# Shaping a nanobody against an Hpt domain-containing protein

Our target was an Hpt domain-containing protein: MRNEQNSKIIDYSSALERVGGDESFLKELIDLYIEDFGEKFVQLQKAVEQENLDQVKEIGHSLKGSSGNLSLPSLQEASYQMEMAGKEKNIEKAKKALTLLDQEFRQLNEFLLKNN

Our starting binder was a 120-residue nanobody: DVQLVESGGGLVQPGGSLRLSCAASGDIFSILFMGWYRQAPGKQRELVATISITGRTNYADSVKGRFTISRDNAKNTVYLQMNSLRPEDTAVYYCNARSLRLGADYTDYWGQGTLVTVSS

The site was almost entirely helical. With each chain numbered sequentially, not by an antibody scheme, the binder's CDR1 lay near target Arg106 and Asn109, CDR2 around target Asp31, and CDR3 along target Gly38, Phe41, Val42 and Gln45.

All structures and outcomes here were predicted, and none was tested experimentally. Each variant was built on the running best, and only improvements were carried forward.

## F29S+R56V

In CDR1, Phe29 lay against target Glu110 and Leu113, while CDR2's Arg56 formed a salt bridge with target Asp31. These mutations were predicted to make the nanobody bind far worse. Ser29 gained a hydrogen bond to target Arg106, but Val56 only grazed the surface. Losing the charge pair plausibly contributed.

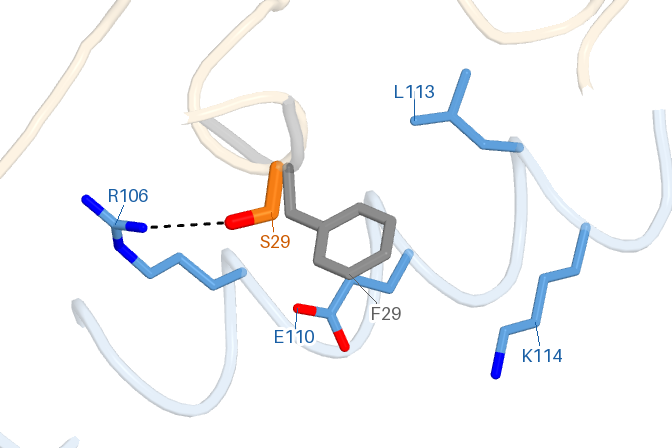
F29S is shown with the old side chain gray, the new one orange, and target Arg106, Glu110, Leu113 and Lys114 blue. Only one of the repeated predictions is pictured each time, with dashes for its possible hydrogen bonds; the discussion ignores those that don't recur across predictions.

## F33R+A104S

CDR1's Phe33 had no lasting contact, and CDR3's Ala104 hydrogen-bonded through its backbone to target Gln45. Introduced together, the mutations improved predicted binding, giving a new running best. Arg33 also lacked a steady partner, Ser104 kept the bond, and binder Leu32 now reached target Ile34. These contacts did not clearly explain the gain.

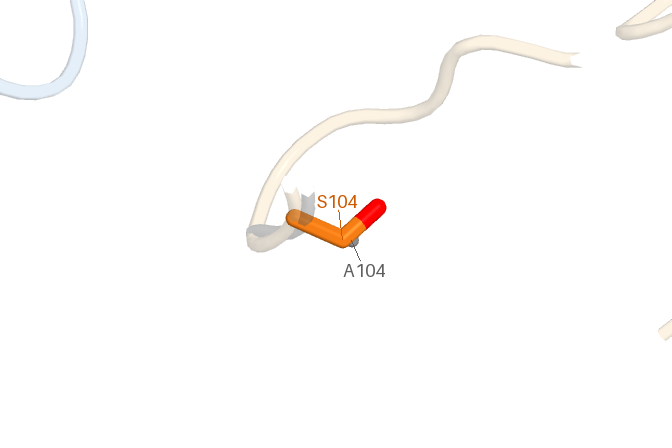
A104S is shown, with no target residue near enough to draw.

## T54Y+S104Q

CDR2's Thr54 sat among target Lys27, Ile30 and Leu112 and hydrogen-bonded to Asp31; binder Ser104 bonded to target Gln45. Relative to the running best, this variant was a poorer predicted binder. Tyr54 reached target Asn116 but now bonded to Asp31 through its backbone, and Gln104 kept its bond. Binder Arg56 left target Lys27 and Glu28, suggesting that the ring crowded CDR2.

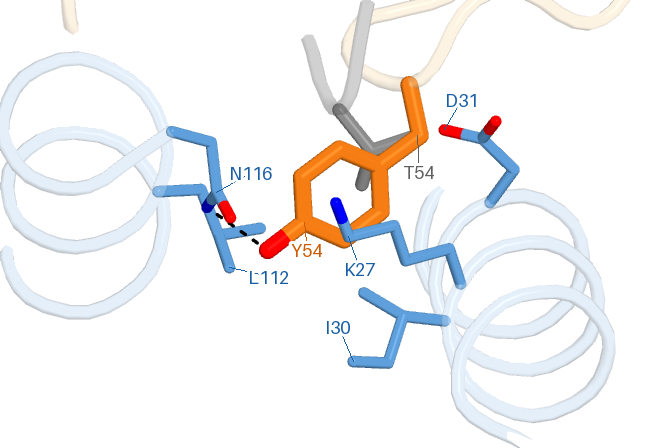
T54Y is shown with target Lys27, Ile30, Asp31, Leu112 and Asn116.

## D27G+L102M

CDR1's Asp27 formed a salt bridge with target Arg106, while CDR3's Leu102 nestled among target Phe41, Gln45, Leu98, Thr99 and Asp102. The pair made modelled binding far worse. Gly27 lost the bridge, and Met102 kept only three of those neighbors. Either loss could have mattered.

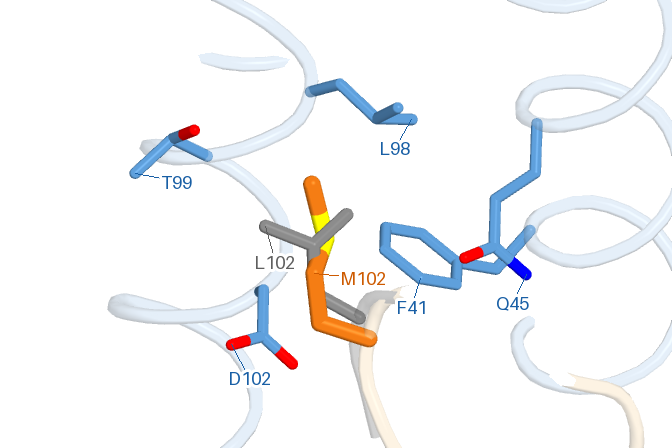
L102M is shown with target Phe41, Gln45, Leu98, Thr99 and Asp102.

## L102H+S104R

Binder Leu102 and Ser104 held CDR3 against the patch around target Gln45. Introduced into this binder, the mutations were a predicted setback. Neither new residue kept a stable contact, and CDR3 also lost target Val42. Bulky polar groups probably fitted this largely hydrophobic patch poorly.

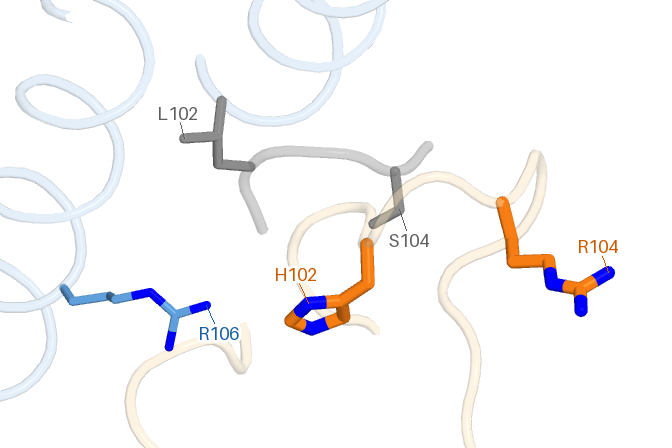
L102H+S104R is shown with target Arg106, the old binder superimposed on the new pose.

## D27M+Y106R

Binder Asp27 paired with target Arg106, while CDR3's Tyr106 covered target Gly38 and Val42 and bonded to the Glu39 backbone. Against the running best, the variant was expected to bind more weakly. Both replacements merely brushed the target, so the lost charge pair and lost packing were both likely causes.

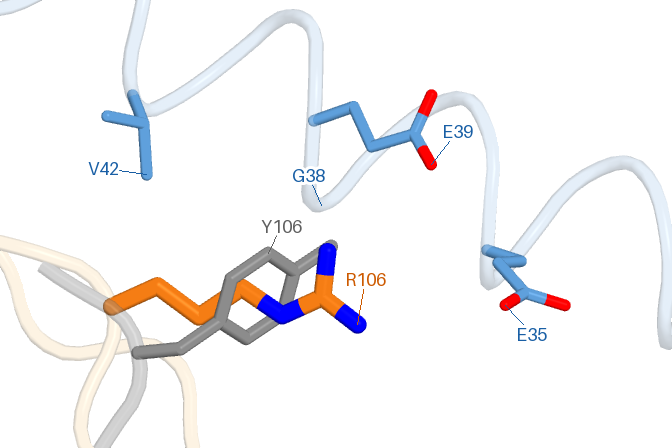
Y106R is shown with target Glu35, Gly38, Glu39 and Val42.

## D27N+S52H

Binder Asp27 bridged to target Arg106, and CDR2's Ser52 hydrogen-bonded to target Asp31. Mutating them made computed binding far worse. Asn27 found no steady partner, and His52 touched target Asp31 without the bond. Since asparagine resembles aspartate in shape, position 27 probably needed the charge, although histidine may have shared the blame.

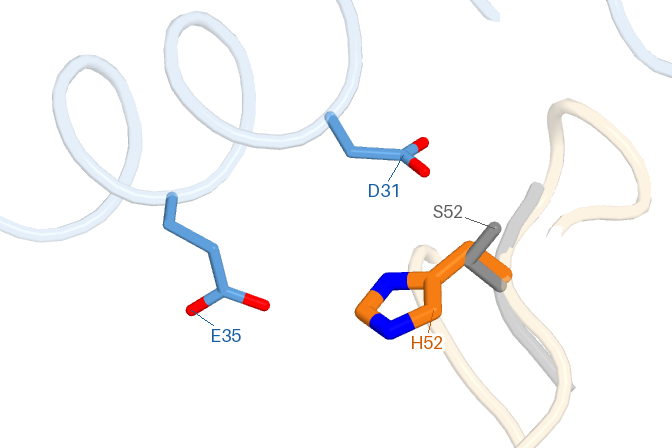
S52H is shown with target Asp31 and Glu35.

## F29L+L102T

Binder Phe29 touched target Glu110 and Leu113, and binder Leu102 filled the patch beside target Phe41. Together, the mutations were a setback for predicted binding. Leu29 settled against target Arg106 and Glu110, but Thr102 disengaged and binder Ser104 lost its bond. Threonine may have been too short and polar to anchor CDR3.

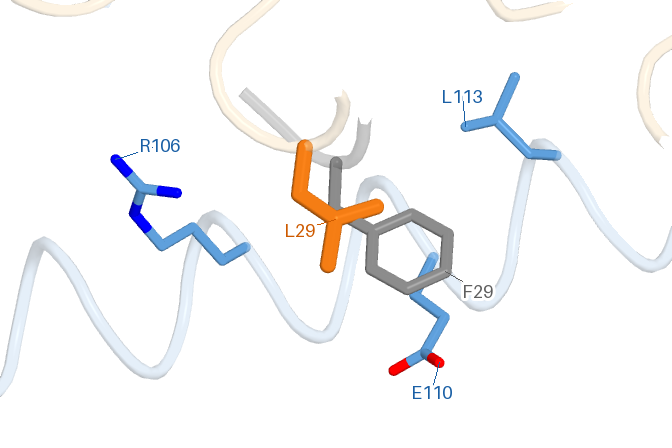
F29L is shown with target Arg106, Glu110 and Leu113.

## S52N+I53T

In CDR2, Ser52 bonded to target Asp31, and Ile53 touched target Ile34, Asn109, Leu112 and Leu113. The variant was predicted to be roughly equivalent to the running best, which stayed in place. Asn52 preserved the bond and Thr53 retained both leucines, which apparently sufficed.

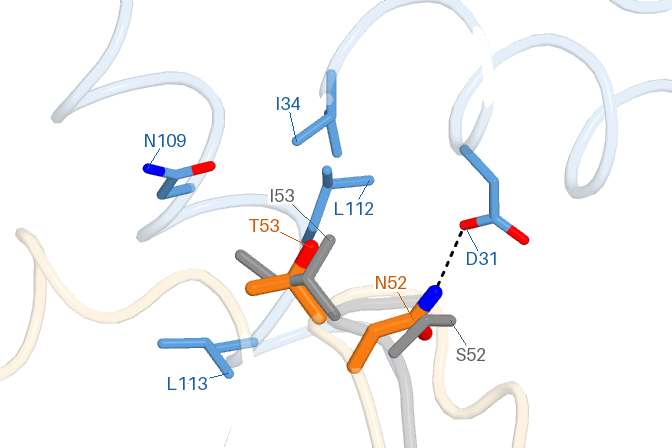
S52N+I53T is shown with target Asp31, Ile34, Asn109, Leu112 and Leu113.

## F29P+R56L

Binder Phe29 rested on target Glu110 and Leu113, and binder Arg56 paired with target Asp31. The mutations were predicted to make the nanobody bind worse. Pro29 shifted to target Arg106, while Leu56 still touched target Lys27 and Glu28. Packing seemed a poor substitute for the salt bridge, though proline may also have strained CDR1.

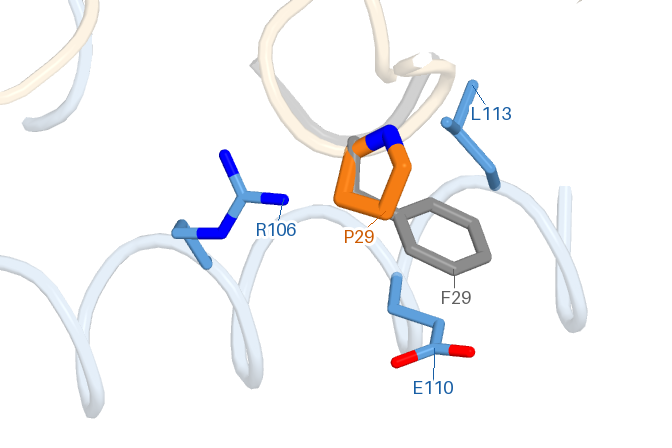
F29P is shown with target Arg106, Glu110 and Leu113.

## L32Y+L102E

CDR1's Leu32 touched target Ile34 and Phe105, and CDR3's Leu102 lay beside target Phe41 and Asp102. Introducing the pair set modelled binding back. Tyr32 kept its partners and added target Glu35, but Glu102 disengaged, and both backbone bonds to target Gln45 disappeared. Repulsion from target Asp102 was a plausible cause.

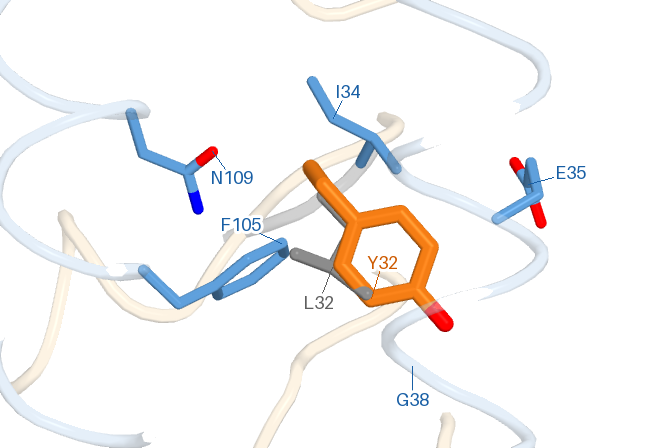
L32Y is shown with target Ile34, Glu35, Gly38, Phe105 and Asn109.

## L100N+D105E

In CDR3, Leu100 contacted target Gly38 and Phe41, and Asp105 touched target Val42. Relative to the running best, this was a far poorer predicted binder. Asn100 lost target Phe41, Glu105 had no stable contact, and binder Leu102 lost target Leu98 and Thr99. A polar amide probably suited this aromatic surface badly.

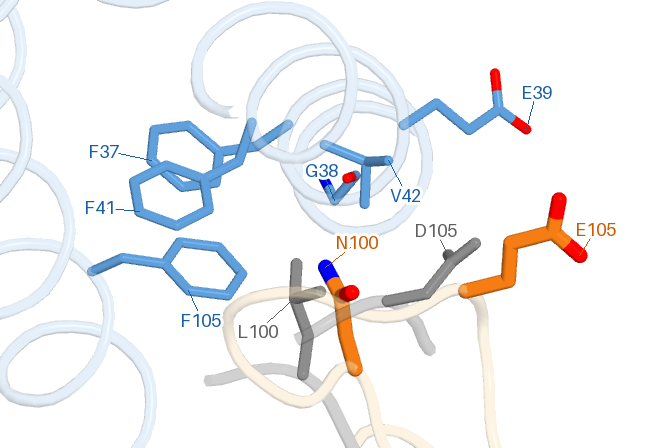
L100N+D105E is shown with target Phe37, Gly38, Glu39, Phe41, Val42 and Phe105.

## S99T+Y106I

CDR3's Ser99 had no steady partner, while Tyr106 lay over target Gly38 and Val42. These mutations made predicted binding better, and the variant became the running best. Thr99 stayed out of contact, and Ile106 kept the packing without tyrosine's hydrogen bond. Binder Leu100 gained target Phe37 and Phe105, but it had done so in poorer variants too. Perhaps the two beta-branched residues helped shape the loop.

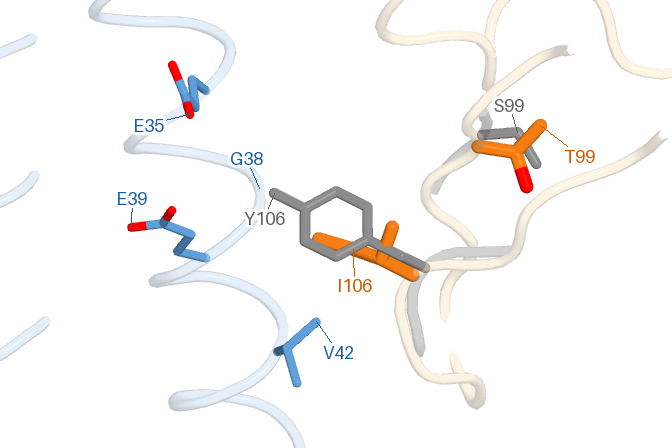
S99T+Y106I is shown with target Glu35, Gly38, Glu39 and Val42.

## R101S+I106F

CDR3's Arg101 skimmed target Phe41 and Gln45, and Ile106 covered target Gly38 and Val42. In this binder, the pair was about neutral for computed binding and was not kept. Ser101 remained peripheral, and Phe106 added target Glu39, while binder Leu100 lost target Phe37 and Phe105. Gains and losses may have cancelled.

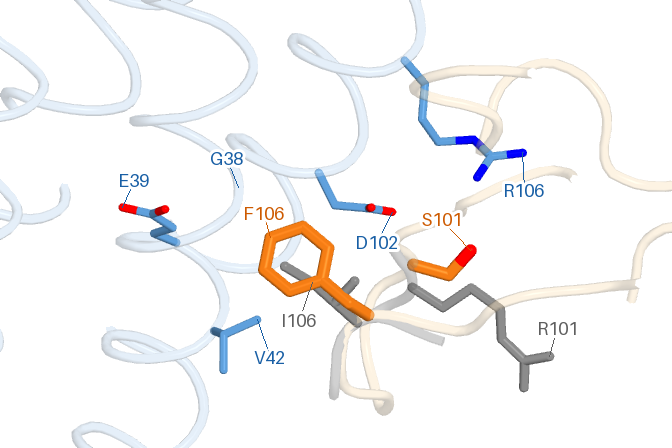
R101S+I106F is shown with target Gly38, Glu39, Val42, Asp102 and Arg106.

## L32P+T99S

Binder Leu32 rested against target Ile34 and Phe105, whereas binder Thr99 had no lasting contact. Compared with the running best, the variant was a much poorer predicted binder. The nanobody adopted a different pose, with Pro32 against target Phe25 and Leu29 and binder Ser99 grazing that phenylalanine. Proline's rigid backbone may have distorted CDR1.

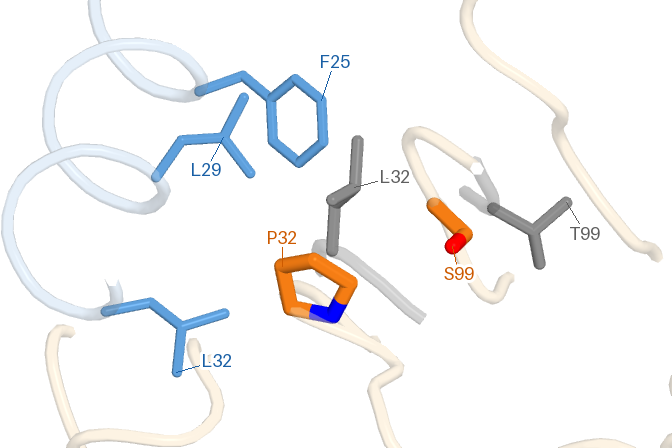
L32P+T99S is shown with target Phe25, Leu29 and Leu32, the old binder superimposed on the new pose.

## F29L+S104A

Binder Phe29 touched target Glu110 and Leu113, and binder Ser104 bonded to target Gln45. The mutations were predicted to make the nanobody bind better, and both were kept. Leu29 traded target Leu113 for Arg106, retaining its backbone bond to Asn109, and Ala104 preserved its own bond. Neither mutation was isolated, but the result suggested that L102T had caused the setback in F29L+L102T.

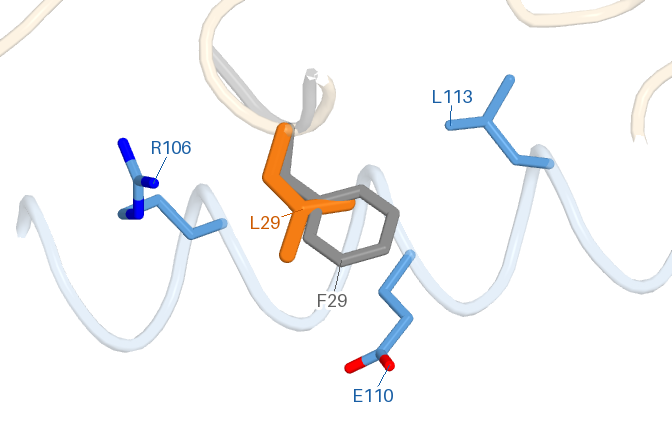
F29L is shown with target Arg106, Glu110 and Leu113.

## F29L+F33R+S99T+Y106I

The overall best carried these four mutations, with position 104 back at alanine. It was predicted to bind far better than the start, with a confidently modelled interface.

Its sequence was: DVQLVESGGGLVQPGGSLRLSCAASGDILSILRMGWYRQAPGKQRELVATISITGRTNYADSVKGRFTISRDNAKNTVYLQMNSLRPEDTAVYYCNARTLRLGADITDYWGQGTLVTVSS

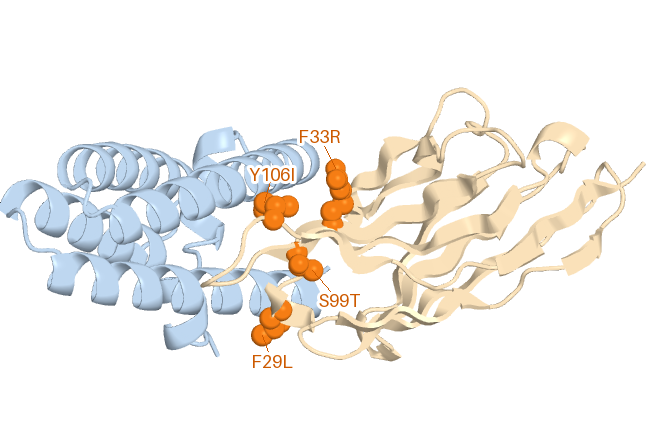
The final complex is shown with the target pale blue, the binder pale orange, and side chains that differ from the start as orange spheres.

So what did this target want from a binder? Because mutations came in pairs, the lessons were inferences. The predictions favored two salt bridges, binder Asp27 to target Arg106 and binder Arg56 to target Asp31, with compact hydrogen-bonding residues at binder positions 52 and 54 also holding that aspartate.

They also favored hydrophobic side chains on the binder: leucines at 29 and 32, leucines at 100 and 102 around target Phe41, and isoleucine or an aromatic ring at 106 over target Gly38 and Val42. Binder positions 103 and 104 held target Gln45 through their backbones, so small residues sufficed. The changes to avoid were removal of either salt bridge, bulky rings at 52 or 54, proline in CDR1, arginine at 106, and polar or charged replacements for the two CDR3 leucines.